Mutating a minibinder against a Haliotis glycine N-acyltransferase-like protein

Our target is a glycine N-acyltransferase-like protein from Haliotis, or possibly one domain of it.

Target sequence: MFLIPLRPIPEGFKMTGLKPEQAAVVNSLWKYNDDKHSEIYIQDIIGKLPSCCLYDADGAMVGFALNYHYGAVGMLHVLAEHRGKGYAKVIMSHLASLCLQQCDEVFVLPDEENVASIKLHEDIGFKQVPDSKRVALVVE

Starting binder: MDEEFERLVERATRILEERGFRVRRIDISTPLVVPNKGDGRYKPQNPEEYLGRGPGARALVFIENYNTDEEELLEFLRTYDFREWRRRYQ

Predicted starting complex, target first:
């Protein structure tokens, strides 16, 4: 039994894990990509960690999300022509459920200004941890 | 509490700088969590879970006021081979 209510996959659509050869497409759509360096990382985590990719009835990619090596889920992306239809919640609820089979918790780290992302994750059951702070130190 | 957290961030930064790295700080607002068990506080299971991927295959060292063991983090930062991290993700 999953702790997150799964949002149903639309009729005719399919959800699978990403494949390592899809790393280039994922990288090209990732806001923080740095070309080949980030693509290699993405390929590695696709090969080792849970991911979700949603396909429509014709087999075309709709969107995806990945699990980072440090436990967060993210790189959530829905292609422009598919936005506004609730697919991000479908993808993320399924990915979070997969991650919870392996871990004591799952978390996201949205930028604080990204109100839409915060709301989206709260709607599917993520909760803010009160009084918590997190700093990232970028090592040259 | 906030003073203790800031002191830890400063100590982590100093260790990295003394090893010859440039360090830039990014503040992150409250993480969102779905707990499988317990009160929703996550504890790293291995030392590399302190790291995230940054631009140009750079490591991001995550420090949290509720999950970070200070001595474990600082020892990791003194000893971890960040050149191996960069080589792995080049």
């Amino acid at each position: 039994m999953f702790l997150i209510p799964l949002r149903p996959i639309p009729e005719g659509f399919k959800m699978t894990g990403l494949k390592p050869e899809q790393a280039a497409v994922v990288n090209s759509l990732w806001k923080y990509n740095d070309d080949k360096h980030s693509e290699i990382y993405i390929q590695d985590i696709i090969g080792k960690l849970p991911s979700c990719c949603l396909y429509d009835a014709d087999g075309a990619m709709v969107g995806f999300a990945l699990n980072y090596h440090y436990g967060a889920v993210g790189m959530l992306h829905v292609l422009a022509e598919h936005r506004g239809k609730g697919y991000a919640k479908v993808i993320m609820s399924h990915l979070a459920s997969l991650c919870l089979q392996q871990c004591d918790e799952v978390f996201v780290l949205p930028d604080e200004e990204n109100v839409a992302s915060i709301k989206l994750h709260e709607d599917i059951g993520f909760k803010q941890v009160p009084d918590s702070k997190r700093v990232a130190l970028v090592v040259e | 509490m906030d003073e203790e957290f800031e002191r830890l961030v400063e100590r982590a930064t100093r260790i990295l700088e003394e090893r010859g790295f440039r360090v830039r700080r990014i503040d992150i607002s409250t993480p969102l969590v779905v707990p499988n068990k317990g009160d929703g506080r996550y504890k790293p299971q291995n030392p590399e879970e302190y790291l995230g991927r940054g631009p140009g295959a750079r490591a991001l060292v995550f420090i949290e006021n509720y999950n970070t063991d200070e001595e474990e983090l600082l020892e990791f930062l003194r000893t971890y081979d960040f050149r191996e991290w960069r080589r792995r993700y080049q």

Every structure and binding outcome here comes from prediction, not from measurement.

1. We begin with E48D and E64R in the binder. E48 grazes the target's H69, while E64 forms a salt bridge with its R134. Predicted binding is unchanged, so the starting design remains the incumbent, our best so far. D48 makes no steady contact. R64 bridges to the target's D104 and E105 but sits near the positive R134, so attraction and repulsion may cancel.

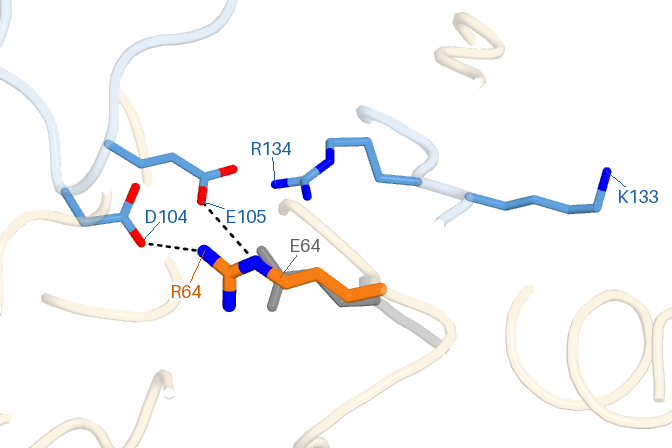
E64R near target D104, E105, K133 and R134, with the old binder laid onto the new pose, the old side chain gray, the new one orange and target residues blue. In every panel, a dashed line is a polar contact in that particular model; a bond that most other predictions lack is treated as absent in the text.

2. Next come A57S and N65S. A57 only brushes the target's D34 and H37; N65 hydrogen-bonds to the backbone of its D131 and K133. The modelled interaction holds level, and we keep the incumbent. S57 stays peripheral, and S65 lets go of D131 but still holds K133, which may be enough for this loop.

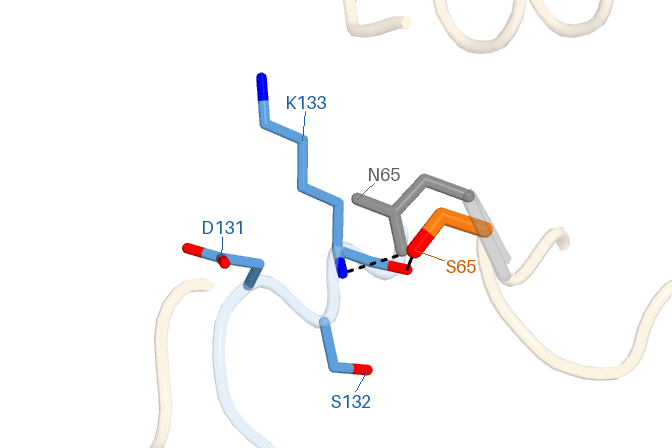
N65S beside target D131, S132 and K133.

3. This mutant combines G40Y, at a loop glycine skimming the target's E105 and V129, with L51M, whose backbone hydrogen-bonds to the target's H69. Predicted affinity stays about the same, and neither mutation is kept. Y40 finds no lasting partner, and M51 preserves the bond, which needs no particular side chain.

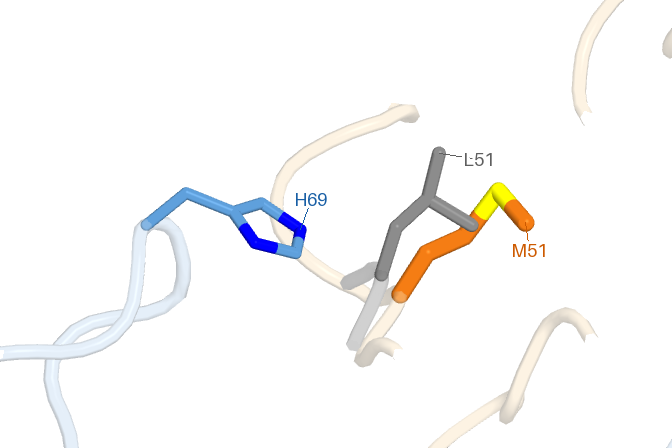
L51M beside target H69.

4. Now take P35L, in the binder's second strand, where proline makes only glancing contact with the target's L3, L100, D104 and E105. Predicted affinity rises sharply, and this mutant becomes the incumbent. L35 packs against the target's L100, V106, G125 and F126, and pairs its backbone with V106. Leucine offers both a hydrophobic side chain and the backbone NH that proline lacks, which probably explains the gain. The strand also appears to slip by a residue: V106 previously paired with the binder's V34, and the binder's L32 now gives up the target's V108.

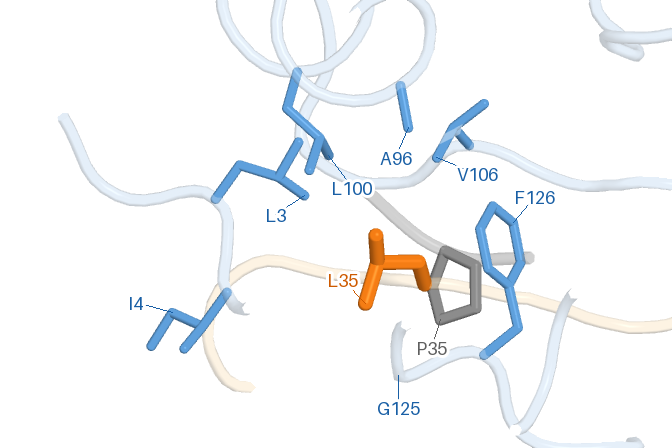
P35L among target L3, I4, A96, L100, V106, G125 and F126, with the old binder laid onto the new pose.

5. Just along the chain we have N36T and R41A. N36 hydrogen-bonds to the target's E105, and R41 lies at the fringe of its D104 and E105. This mutant is expected to be a much weaker binder and is dropped. T36 still rests against E105, but without the hydrogen bond, and A41 removes a positive charge near that acidic pair. Either loss could be responsible.

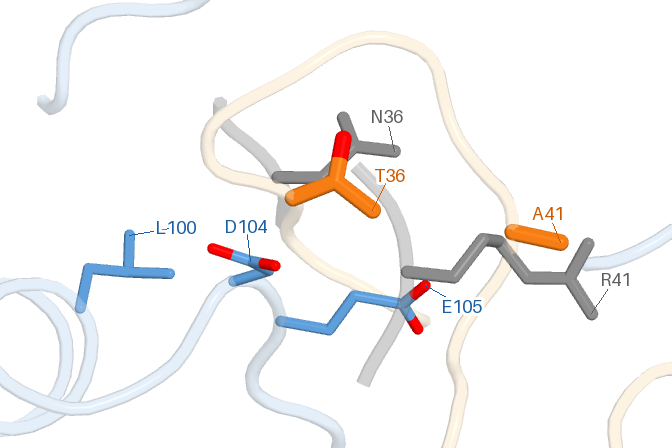
N36T and R41A near target L100, D104 and E105.

6. Consider R53Y with E64D. R53 forms a salt bridge with the target's D34 and leans on its Y41; E64 bridges to its R134. Predicted binding is improved, and both mutations join the incumbent. Y53 lies against the target's W30, D34, H37, S38 and Y41, hydrogen-bonding to D34 and the backbone of S38. D64 still touches R134, though without the salt bridge in this model. A ring that can also hydrogen-bond plausibly suits this aromatic and polar patch, but we cannot separate the two mutations.

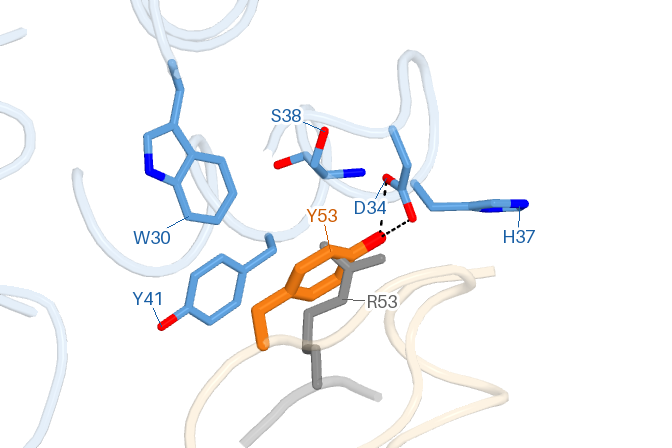
R53Y among target W30, D34, H37, S38 and Y41.

7. F21Q changes a loop residue that rests on the target's V139. The mutation is computed to be neutral, so we leave it behind. Glutamine reaches the same valine, suggesting that this contact does not need an aromatic ring.

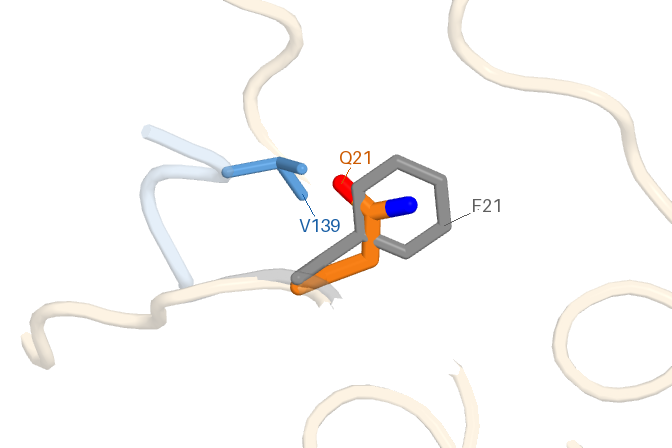
F21Q beside target V139.

8. With V33I we return to the second strand, where V33 pairs with the backbone of the target's V108 and touches its P110, F126 and K127. Predicted binding is unchanged, and the incumbent stands. I33 keeps the pairing and reaches the target's I118 but loses K127, perhaps an even trade.

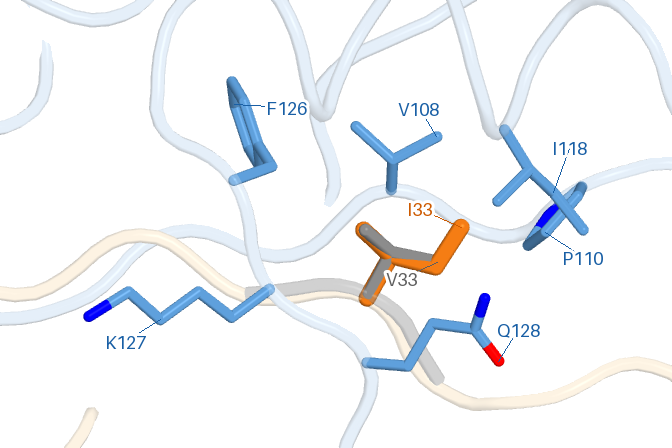
V33I among target V108, P110, I118, F126, K127 and Q128.

9. Here the mutations are F62P and Q90A. F62, in the fourth strand, contacts the target's H69, R134 and A136, and the terminal Q90 touches its H37. The modelled interaction is about as strong as before, and neither is adopted. P62 touches only the target's Y70, and A90 scarcely reaches H37. New hydrogen bonds from the binder's A57 and N67, to the target's D34 and E105 respectively, may compensate.

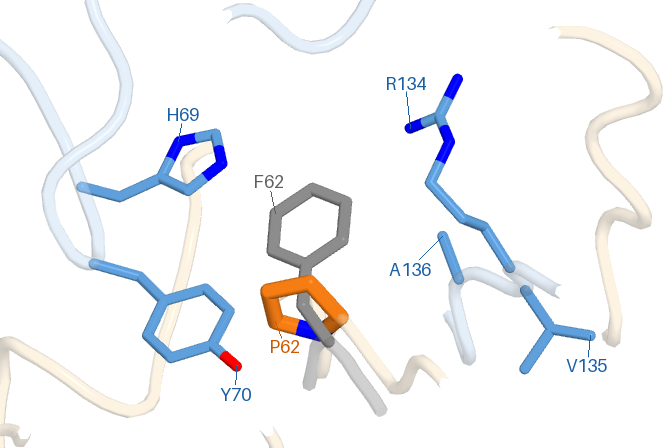
F62P near target H69, Y70, R134, V135 and A136.

10. We turn to L60V and Y89V. L60 sits against the target's V138. Y89, in the last helix, lies on the target's I40, Y41 and D44, hydrogen-bonding to D44 and, through its backbone, to H37. Predicted affinity falls, so we set this mutant aside. V60 keeps its contact, whereas V89 merely grazes H37. Losing the tyrosine's reach is the likelier cause, although it is not tested alone.

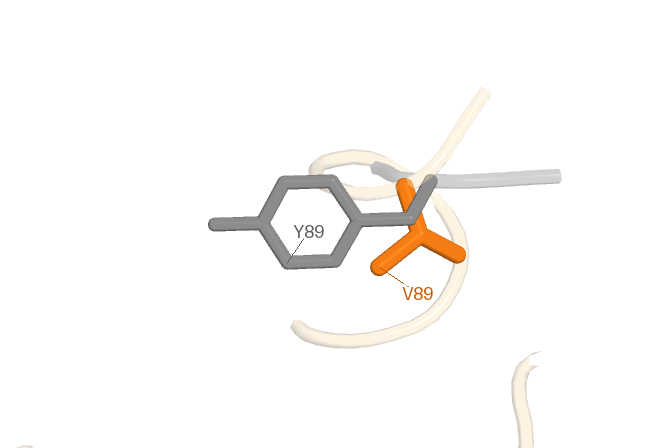
Y89V, with the old binder laid onto the new pose and no target residue close enough to draw.

11. R24T and V61L both alter strand residues: R24 pairs with the backbone of the target's V138 and forms a salt bridge with its E140, and V61 pairs with its L137. Predicted affinity holds steady, and we keep the incumbent. Both pairings survive; T24 loses the salt bridge, while L61 adds packing on L137. The backbone may matter more here than the side chains.

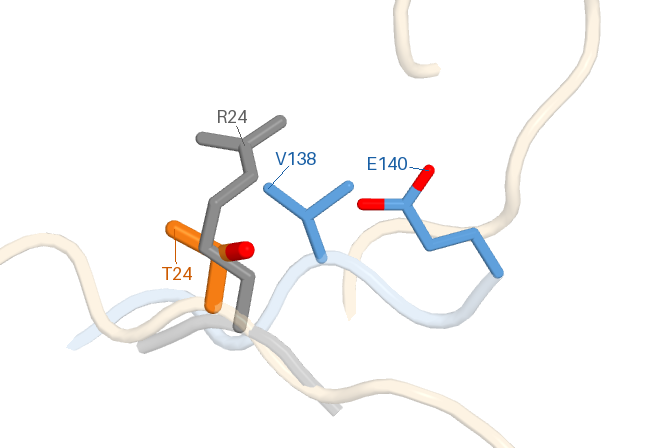
R24T beside target V138 and E140.

12. E49V replaces a loop glutamate lying against the target's Y70. This mutant is expected to bind about equally well and is not carried forward. V49 keeps the contact and adds a backbone hydrogen bond to Y70, while the binder's R58 loses its salt bridge to the target's E140, possibly offsetting that gain.

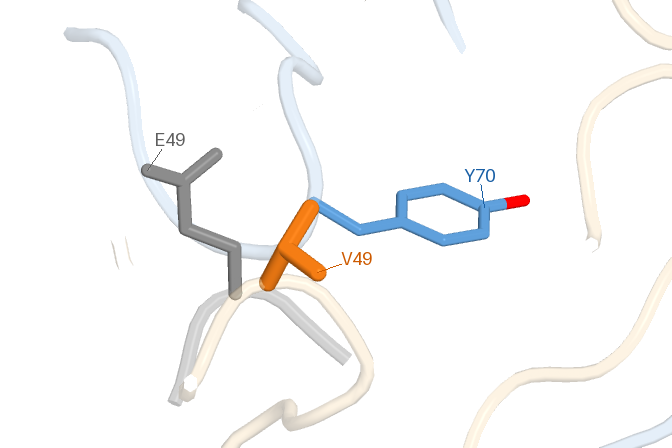
E49V beside target Y70.

13. Now we pair D27H with V33L. D27 hardly meets the target's R134 and V135; V33, as before, pairs with its V108 and touches P110, F126 and K127. The modelled interaction gets stronger, making this the incumbent. H27 remains marginal, while L33 keeps valine's contacts and adds the target's I118 and Q128. Unlike isoleucine, leucine reaches I118 without giving up K127, so its shape may fit better, though H27 could also contribute.

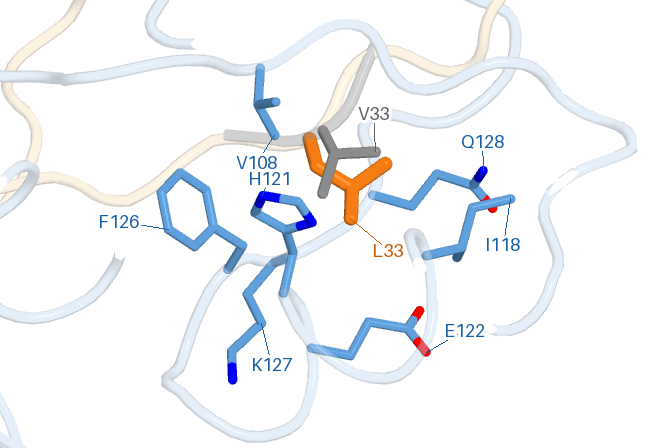
V33L among target V108, I118, H121, E122, F126, K127 and Q128.

14. This mutant carries R25L and L33P. R25 lies against the target's L137, and L33 occupies the site lined by its P110, I118, F126, K127 and Q128. The pair is computed to be unfavorable and is discarded. L25 adds contact with the target's V135. P33 retains backbone bonding to V108 but loses I118, K127 and Q128. Proline probably underfills the site and suits a strand poorly, although R25L may share the blame.

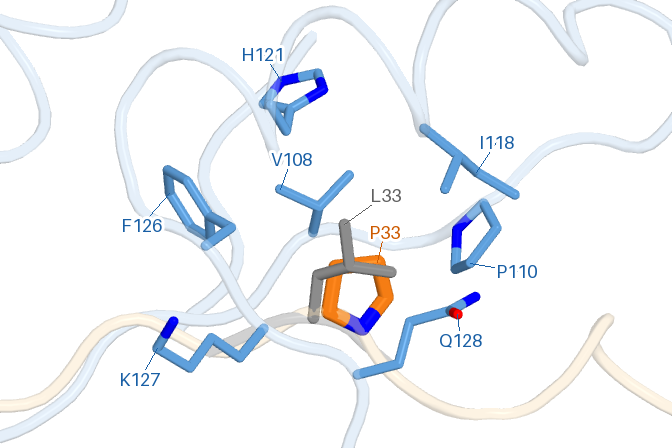
L33P among target V108, P110, I118, H121, F126, K127 and Q128.

15. Take E48N with Y53F. E48's backbone now hydrogen-bonds to the target's H69, and Y53 bonds to its D34 and S38 while filling the patch around W30 and Y41. Predicted binding is greatly reduced, and the incumbent stays. N48 has no steady contact. F53 touches the same residues as tyrosine but loses the hydrogen bonds. That points to the hydroxyl, without ruling out the loss at position 48.

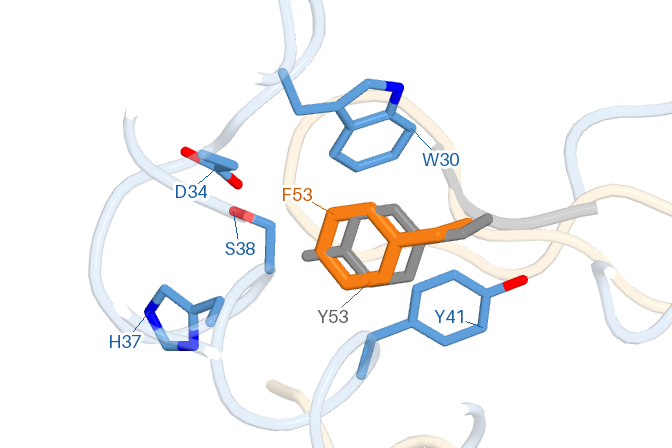
Y53F among target W30, D34, H37, S38 and Y41.

16. V34D changes a second-strand valine that packs against the target's E105 and V129 and pairs with the backbone of its K127. The modelled interaction gets far weaker, so valine stays. The pairing survives, but the packing is gone and the new aspartate sits close to the target's negative E105. The binder's N36 also loses its hydrogen bond to E105. Charge repulsion in place of a nonpolar contact is the likely cause.

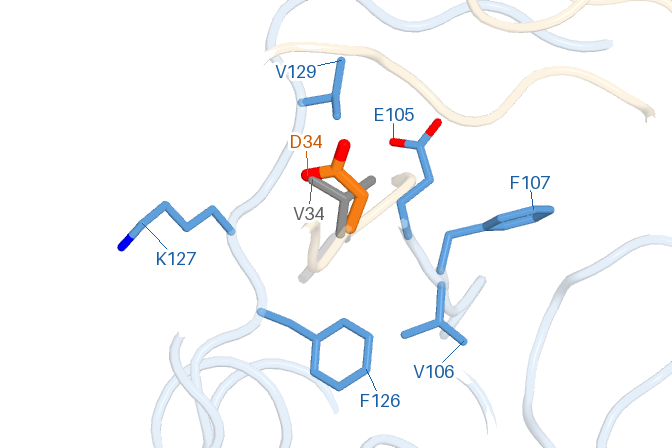
V34D near target E105, V106, F107, F126, K127 and V129.

The best design overall is mutant 13, carrying D27H, V33L, P35L, R53Y and E64D. It is expected to be a much stronger binder than the starting design.

Final binder: MDEEFERLVERATRILEERGFRVRRIHISTPLLVLNKGDGRYKPQNPEEYLGYGPGARALVFIDNYNTDEEELLEFLRTYDFREWRRRYQ

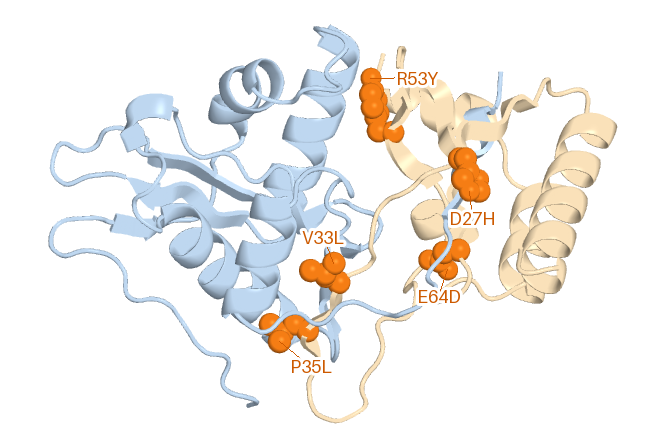
The whole final complex, with the target pale blue, the binder pale orange and side chains that differ from the start as orange spheres.

So what does this target want? The predictions favor backbone pairing in two places. The binder's first and fourth strands run along the target's V135 to V139, where several side-chain changes are tolerated. Its second strand pairs with the target's V106, V108 and K127, and is more demanding. There the models favor leucine at 35 against the target's L100 and F126, a nonpolar valine at 34 and, less certainly, leucine at 33 reaching the target's I118.

Judging from paired mutations, they also favor side chains that both pack and hydrogen-bond: tyrosine at 53 by the target's D34 and S38, tyrosine at 89 along its I40, Y41 and D44, and asparagine at 36 by its E105, with R41 of the binder nearby. The predictions argue against proline at 35 and probably 33, against a negative charge at 34, and, more tentatively, against removing the hydroxyl at 53 or shrinking 89.